# Designing a minibinder for a ribosomal eL8/eL30/eS12/Gadd45 domain protein

The target is a ribosomal protein eL8/eL30/eS12/Gadd45 domain-containing protein from Petrosaviidae.

Target sequence: MVVSKKTKKTQESINNRLALVMKSGKYTLGYKTVLRSLRGSKSKLIIISNNCPPLRKSEIEYYAMLSKVGVHHFNGNNVDLGTACGKYFRVCCLSIIDPGDSDIIKSIPGDQ

Starting binder: NPSLANISPAERRRLRRVLRRLMRYFLRGDKARMKRIFRREMGKSEEAMELADKFVDRLIKRWEEEAQQQ

In silico complex, binder last:
């Protein structure tokens, strides 16, 4: 009976923290706006879905490295990530600009 | 960050072309060539070469993980 509850609990924790960002913080969704937020040095954390095309993922990782911003690879596809953001559309990547009341920046391991 | 704030569409297109080249050599297993290519893009300073190697190492790790999921 103790099966996969760790993974489900961890995913639920990430989804809850992300939902709080959506309610109380500032963010952008989508490839072009993520790049724009990195260009403006506004990003605090980048989250990328697991089905983001590899080349696009690598481009985002490069600019995030230059901006010294962590990248979290979400354990779900762009439908799952969109749902976690409370959206009815797919989200391949997003940038958290202000976590608001969420502790997501401190609690999610990035590539940093 | 002035350098990041000035990223032009042309610079983004160049990066995409370089990353496609890196992926070709990754598929051939030629990691040394990947590092040489990206060092040329970042520059000759010791700091630039170290950053280039760090990024390529991250790419290799990511692309190997993705290949194993097939």

All structures and effects on binding described here were predicted by computer, not measured.

## The tyrosine pair and the surface around S58

Round 1 combined L15D and F38I. Binder L15 had rested against target Y62 and Y63, and F38 against Y62. Predicted binding was greatly impaired. D15 formed a salt bridge with target R39 and a hydrogen bond to Y63, and I38 still met Y62, but the binder shifted, pulling its M42, L51 and L59 off the target. The new polar contacts apparently could not replace this nonpolar packing.

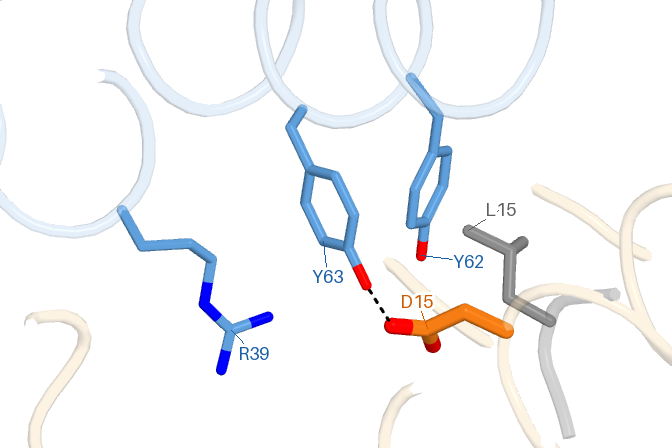
L15D near target R39, Y62 and Y63, with the old side chain gray, the new one orange and target residues blue. Dashes in these pictures mark polar contacts in a single prediction; some don't hold up in repeat predictions, and the text doesn't count them.

Round 2 made R62Q and W63R. Binder R62 had bonded to target E61 and H73, and W63 to S58. The variant was predicted to underperform the baseline badly. No reliable bound arrangement emerged; losing the salt bridge to E61 may have contributed.

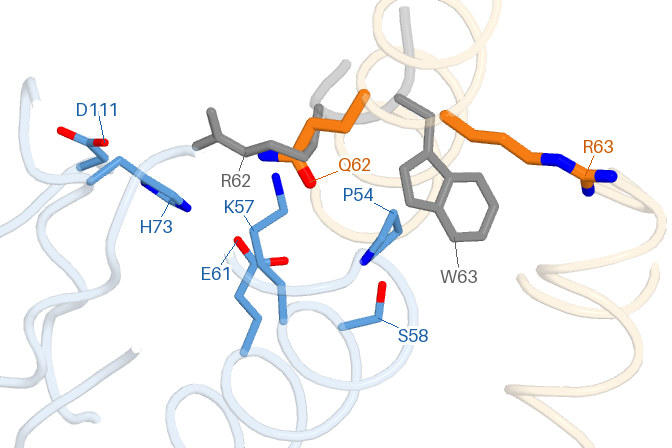
R62Q and W63R near target S58, E61 and H73.

Round 3 paired L4W with L15F. Binder L4 had touched target Y63 and S67, and L15 both tyrosines. The likely result was a large loss in affinity. W4 spread across target L38, R39, Y63 and L66, while F15 met E59 and Y62 but left Y63. Either ring may have been too bulky.

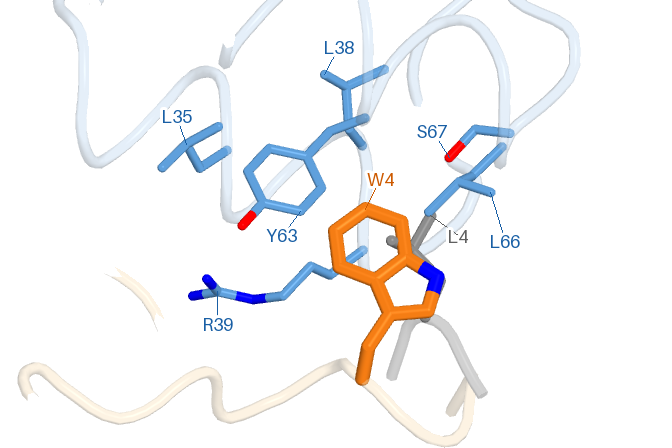
L4W among target L38, R39, Y63 and L66.

Round 4 introduced L59F and E65A. Binder L59 had lain against target S58, while E65 had no lasting contact. Predicted affinity rose, and both changes entered the baseline. F59 stayed against S58, A65 remained off the target, and binder M23 and W63 now reached target P54. This wider nonpolar contact may have helped, though neither change could be credited alone.

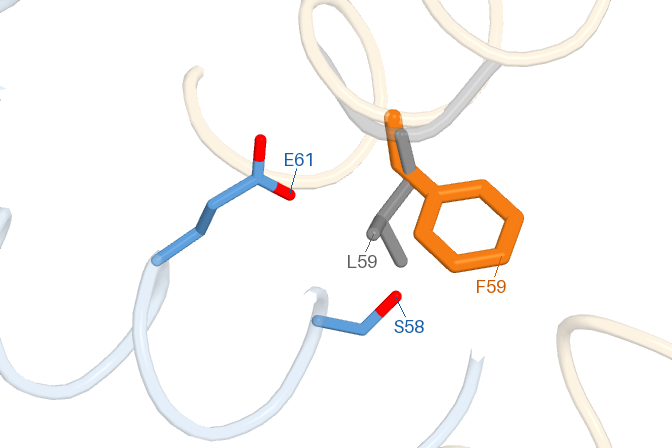
L59F beside target S58 and E61.

Round 5 combined L15F, at the target's tyrosine pair, with R62Q, whose original arginine had reached target E61 and H73. Modeling suggested much looser binding than the baseline's. The binder found no dependable placement. Both changes had appeared in earlier unfavorable pairs, so either could have been responsible.

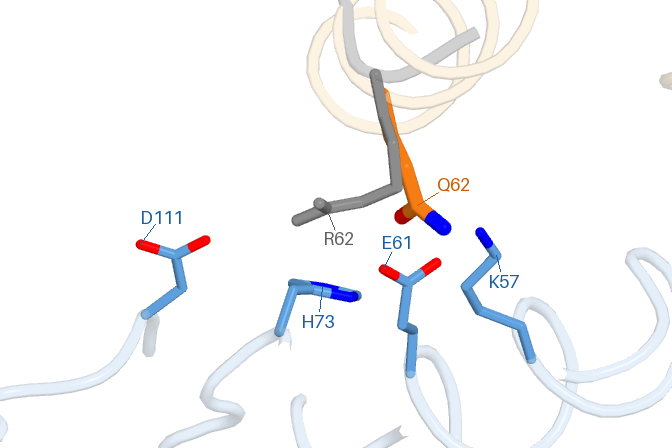
R62Q near target E61 and H73, with the variant laid onto the earlier design's pose.

## The patch from Y31 to S67

Round 6 made L4Y and F38M. Binder L4 by then touched target L38, R39, Y63 and L66, and F38 touched Y62. Binding was expected to stay about level, so the baseline stood. Y4 only grazed target R36, and M38 kept Y62. New contacts from binder I7 to target L35 and R39, and a salt bridge from binder E11 to R39, perhaps compensated.

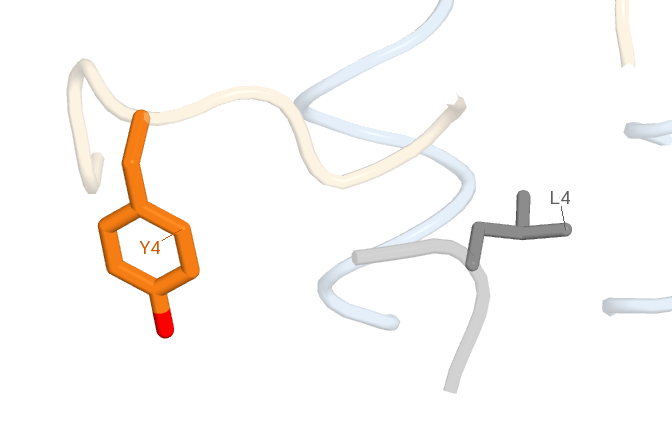
L4Y, with the old binder laid onto the new pose and no target residue near enough to draw.

Round 7 brought in I7M and E41F. Binder I7 had only brushed target Y63, and E41 had no persistent partner. The prediction was improved binding, and both changes were carried forward. M7 lay against target R39 and Y63, while F41 joined binder F38 and M42 around target Y62. Methionine's reach and phenylalanine's ring plausibly covered more of the tyrosines, although their shares could not be separated.

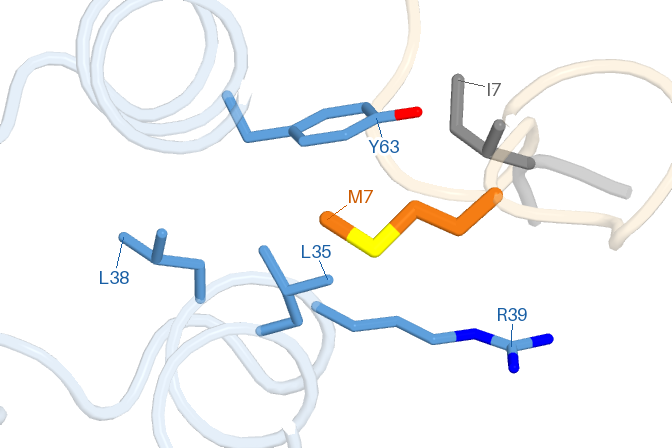
I7M near target R39 and Y63.

Round 8 paired L4P with R33K. Binder L4 had contacted target Y63, L66 and S67; R33 had no regular contact. The variant roughly matched the baseline in predicted binding and was not kept. P4 retained L66 and S67, and K33 stayed clear of the target. Leucine therefore seemed dispensable at position 4.

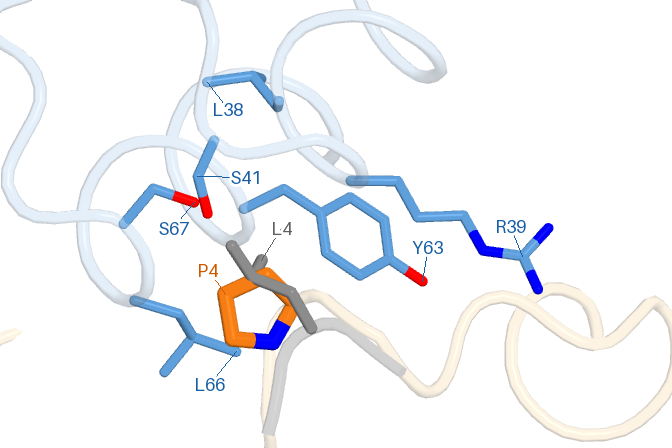
L4P near target Y63, L66 and S67.

Round 9 made R12L and R58H. Binder R12 had formed a hydrogen bond to target Y31 and a salt bridge with E59, while R58 had bonded to the backbone of target Q112. Affinity probably fell. L12 settled against target Y63, H58 scarcely reached E61 and Q112, and binder R16 took over the bond to Y31. The shorter side chains apparently could not replace the arginines' polar contacts.

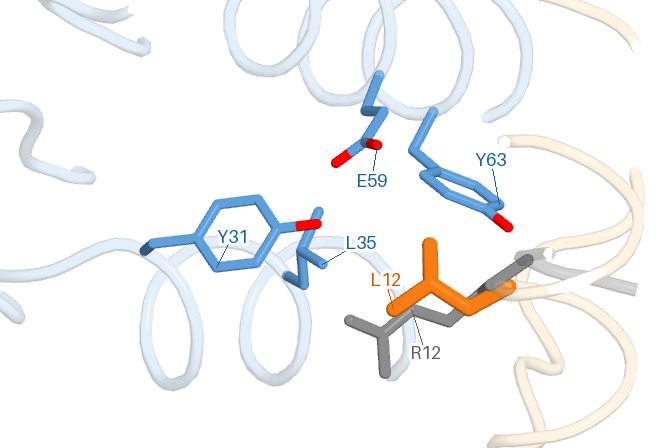
R12L near target Y31, E59 and Y63.

## The ridge from P54 to M65

Round 10 combined L4P with F59L. Binder L4 had sat against target Y63, L66 and S67, while F59 now only skimmed S58. Predicted affinity was about even, leaving the baseline in place. P4 merely brushed target R39, L59 rested on S58, and binder W63 left P54. Binder M7 gained target L38, possibly offsetting those losses.

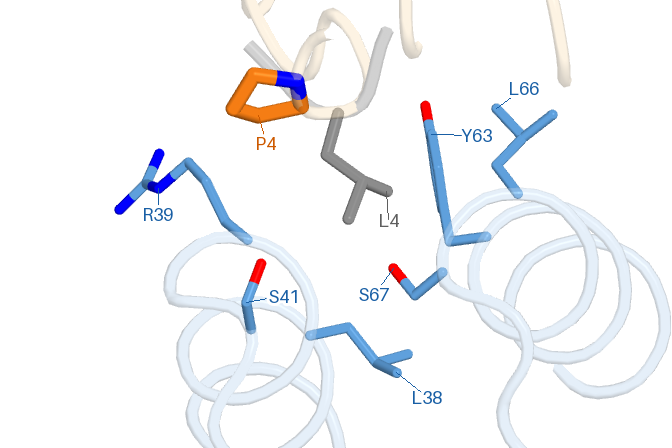
L4P near target R39, Y63, L66 and S67.

Round 11 made N1P, at a binder position with no steady partner, and F59L, where the ring had lightly touched target S58. The modeled complex suggested essentially unchanged binding, and neither was adopted. P1 stayed free, L59 met S58, and binder W63 again lost target P54. Phenylalanine at 59 thus appeared unnecessary in this baseline, despite arriving with the gain in round 4.

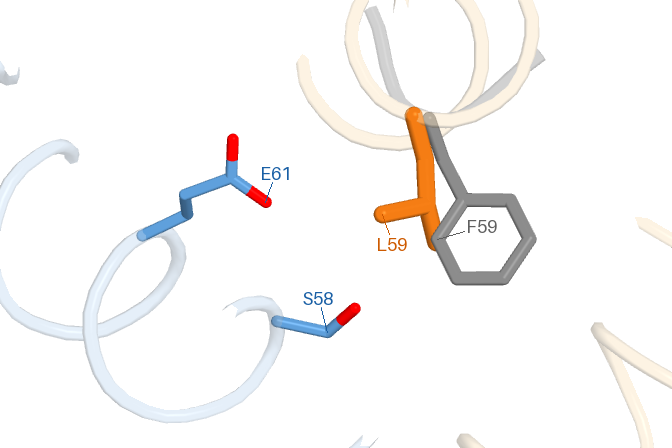
F59L beside target S58 and E61.

Round 12 introduced R16Q and M42E. Binder R16 had lain along target L55 and formed a salt bridge with E59; M42 had touched Y62. Binding was expected to decrease sharply. No trustworthy complex emerged. The pair removed a positive charge beside an acidic target residue and added a negative one beside an aromatic ring, either potentially costly.

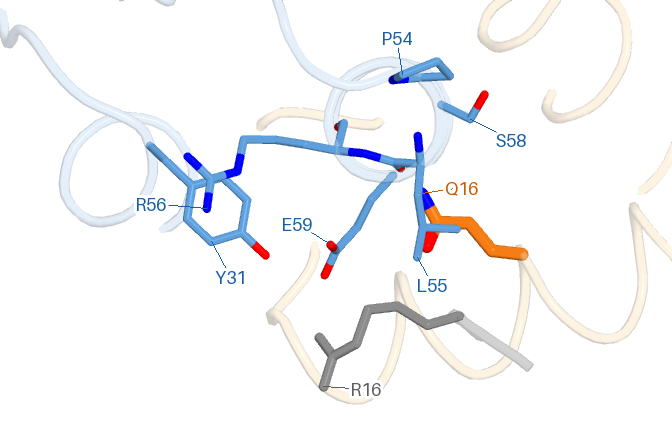
R16Q near target L55 and E59, with the variant laid onto the earlier design's pose.

Round 13 paired L22I, at a binder position without sustained target contact, with F59L, replacing the ring that grazed target S58. Predicted binding was about unaltered, and the baseline remained. I22 stayed off the target and L59 met S58. Binder W63 lost target P54, and R12 lost target Y31 and E59, suggesting that these contacts were expendable and that R58H may have mattered in round 9.

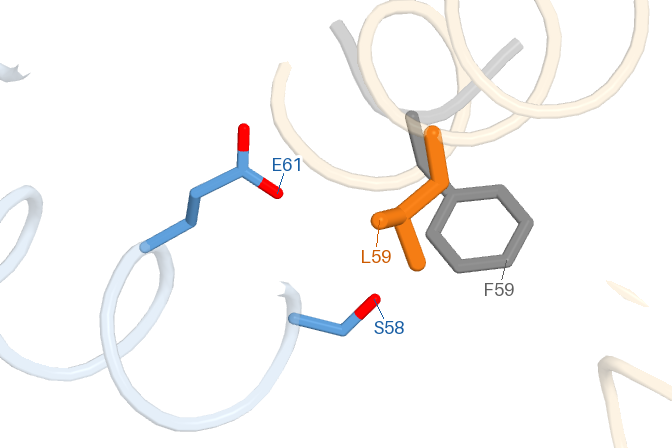
F59L with target S58 and E61.

Round 14 combined M42E and W63L. Binder M42 had touched target Y62, and W63 target P54. The variant was predicted to perform much like the baseline and was set aside. E42 kept contact with Y62 and added a hydrogen bond, which glutamate can accept from a tyrosine hydroxyl; L63 had no stable contact. This tolerance pointed toward R16Q as the main liability in round 12 and, less directly, R62Q in round 2.

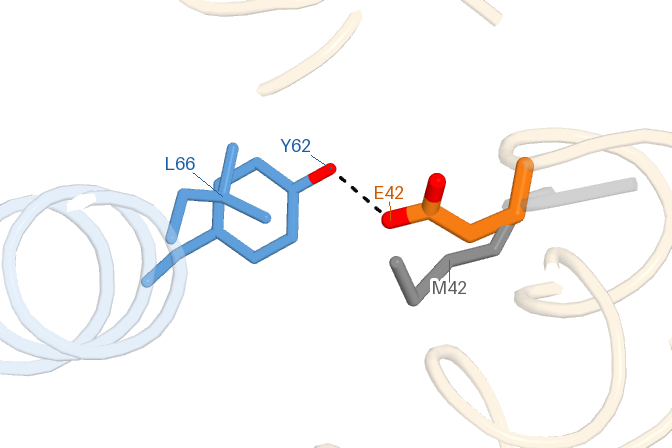
M42E near target Y62 and L66.

Round 15 made M23V and F55V. Binder M23 had touched target P54, while F55 had spanned E61, Y62 and M65. A large loss in affinity was predicted. V23 no longer reached the target, and V55 kept Y62 and M65 but lost E61. Because binder M23 had also left P54 in round 6 without evident cost, the smaller side chain at 55 seemed the likelier cause.

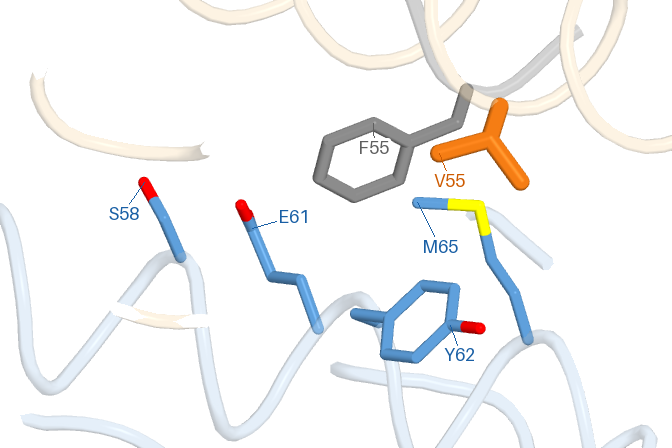
F55V near target E61, Y62 and M65.

Round 16 paired R16E with F55R. Binder R16 had engaged target L55 and E59, and F55 had covered target E61, Y62 and M65. Computed affinity dropped steeply. The binder could not be placed reliably. E16 presumably would repel target E59, while R55 would put a charge where a nonpolar ring had fitted.

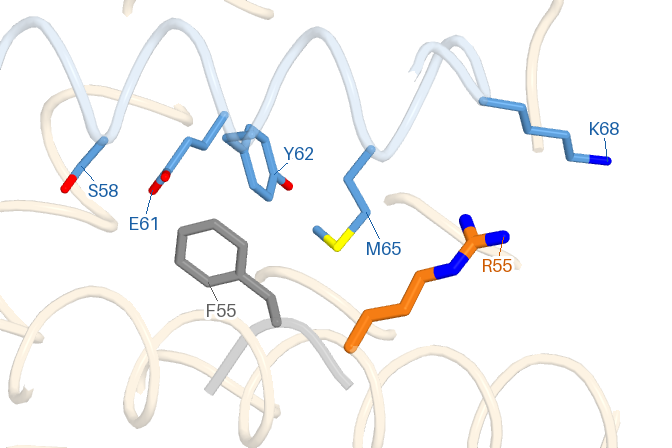
F55R near target E61, Y62 and M65.

## The whole interface

The best design came from round 7 and carried I7M, E41F, L59F and E65A. Its predicted binding was far better than the starting binder's, with a confidently modeled interface.

Final binder: NPSLANMSPAERRRLRRVLRRLMRYFLRGDKARMKRIFRRFMGKSEEAMELADKFVDRFIKRWEAEAQQQ

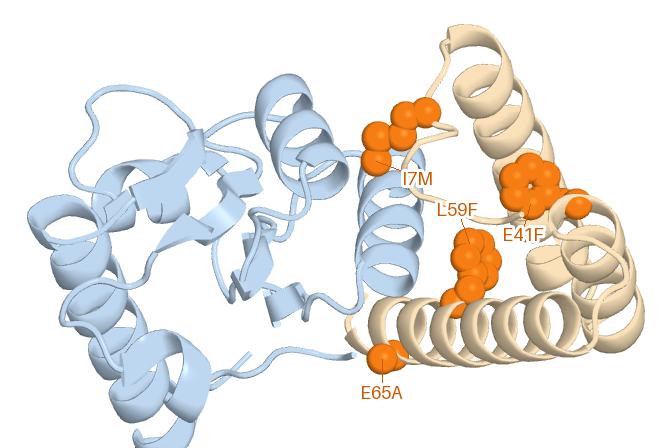
The final complex, with the target pale blue, the binder pale orange and side chains differing from the start as orange spheres.

The predictions favored broad nonpolar coverage of target Y62, Y63 and M65: leucine at binder position 15, phenylalanine at 55, and M7 with F41 alongside. They also favored arginines at binder positions 16 and 62, facing target E59 and E61, and more tentatively at 58, reaching target Q112. Binder positions 4, 38, 42, 59 and 63 each tolerated some substitution.

The changes to avoid, by these predictions, were aspartate or phenylalanine at binder position 15, valine or arginine at 55, and loss of the positive charge at 16 or 62. Each was tested only alongside another change, so its individual cost remained an inference.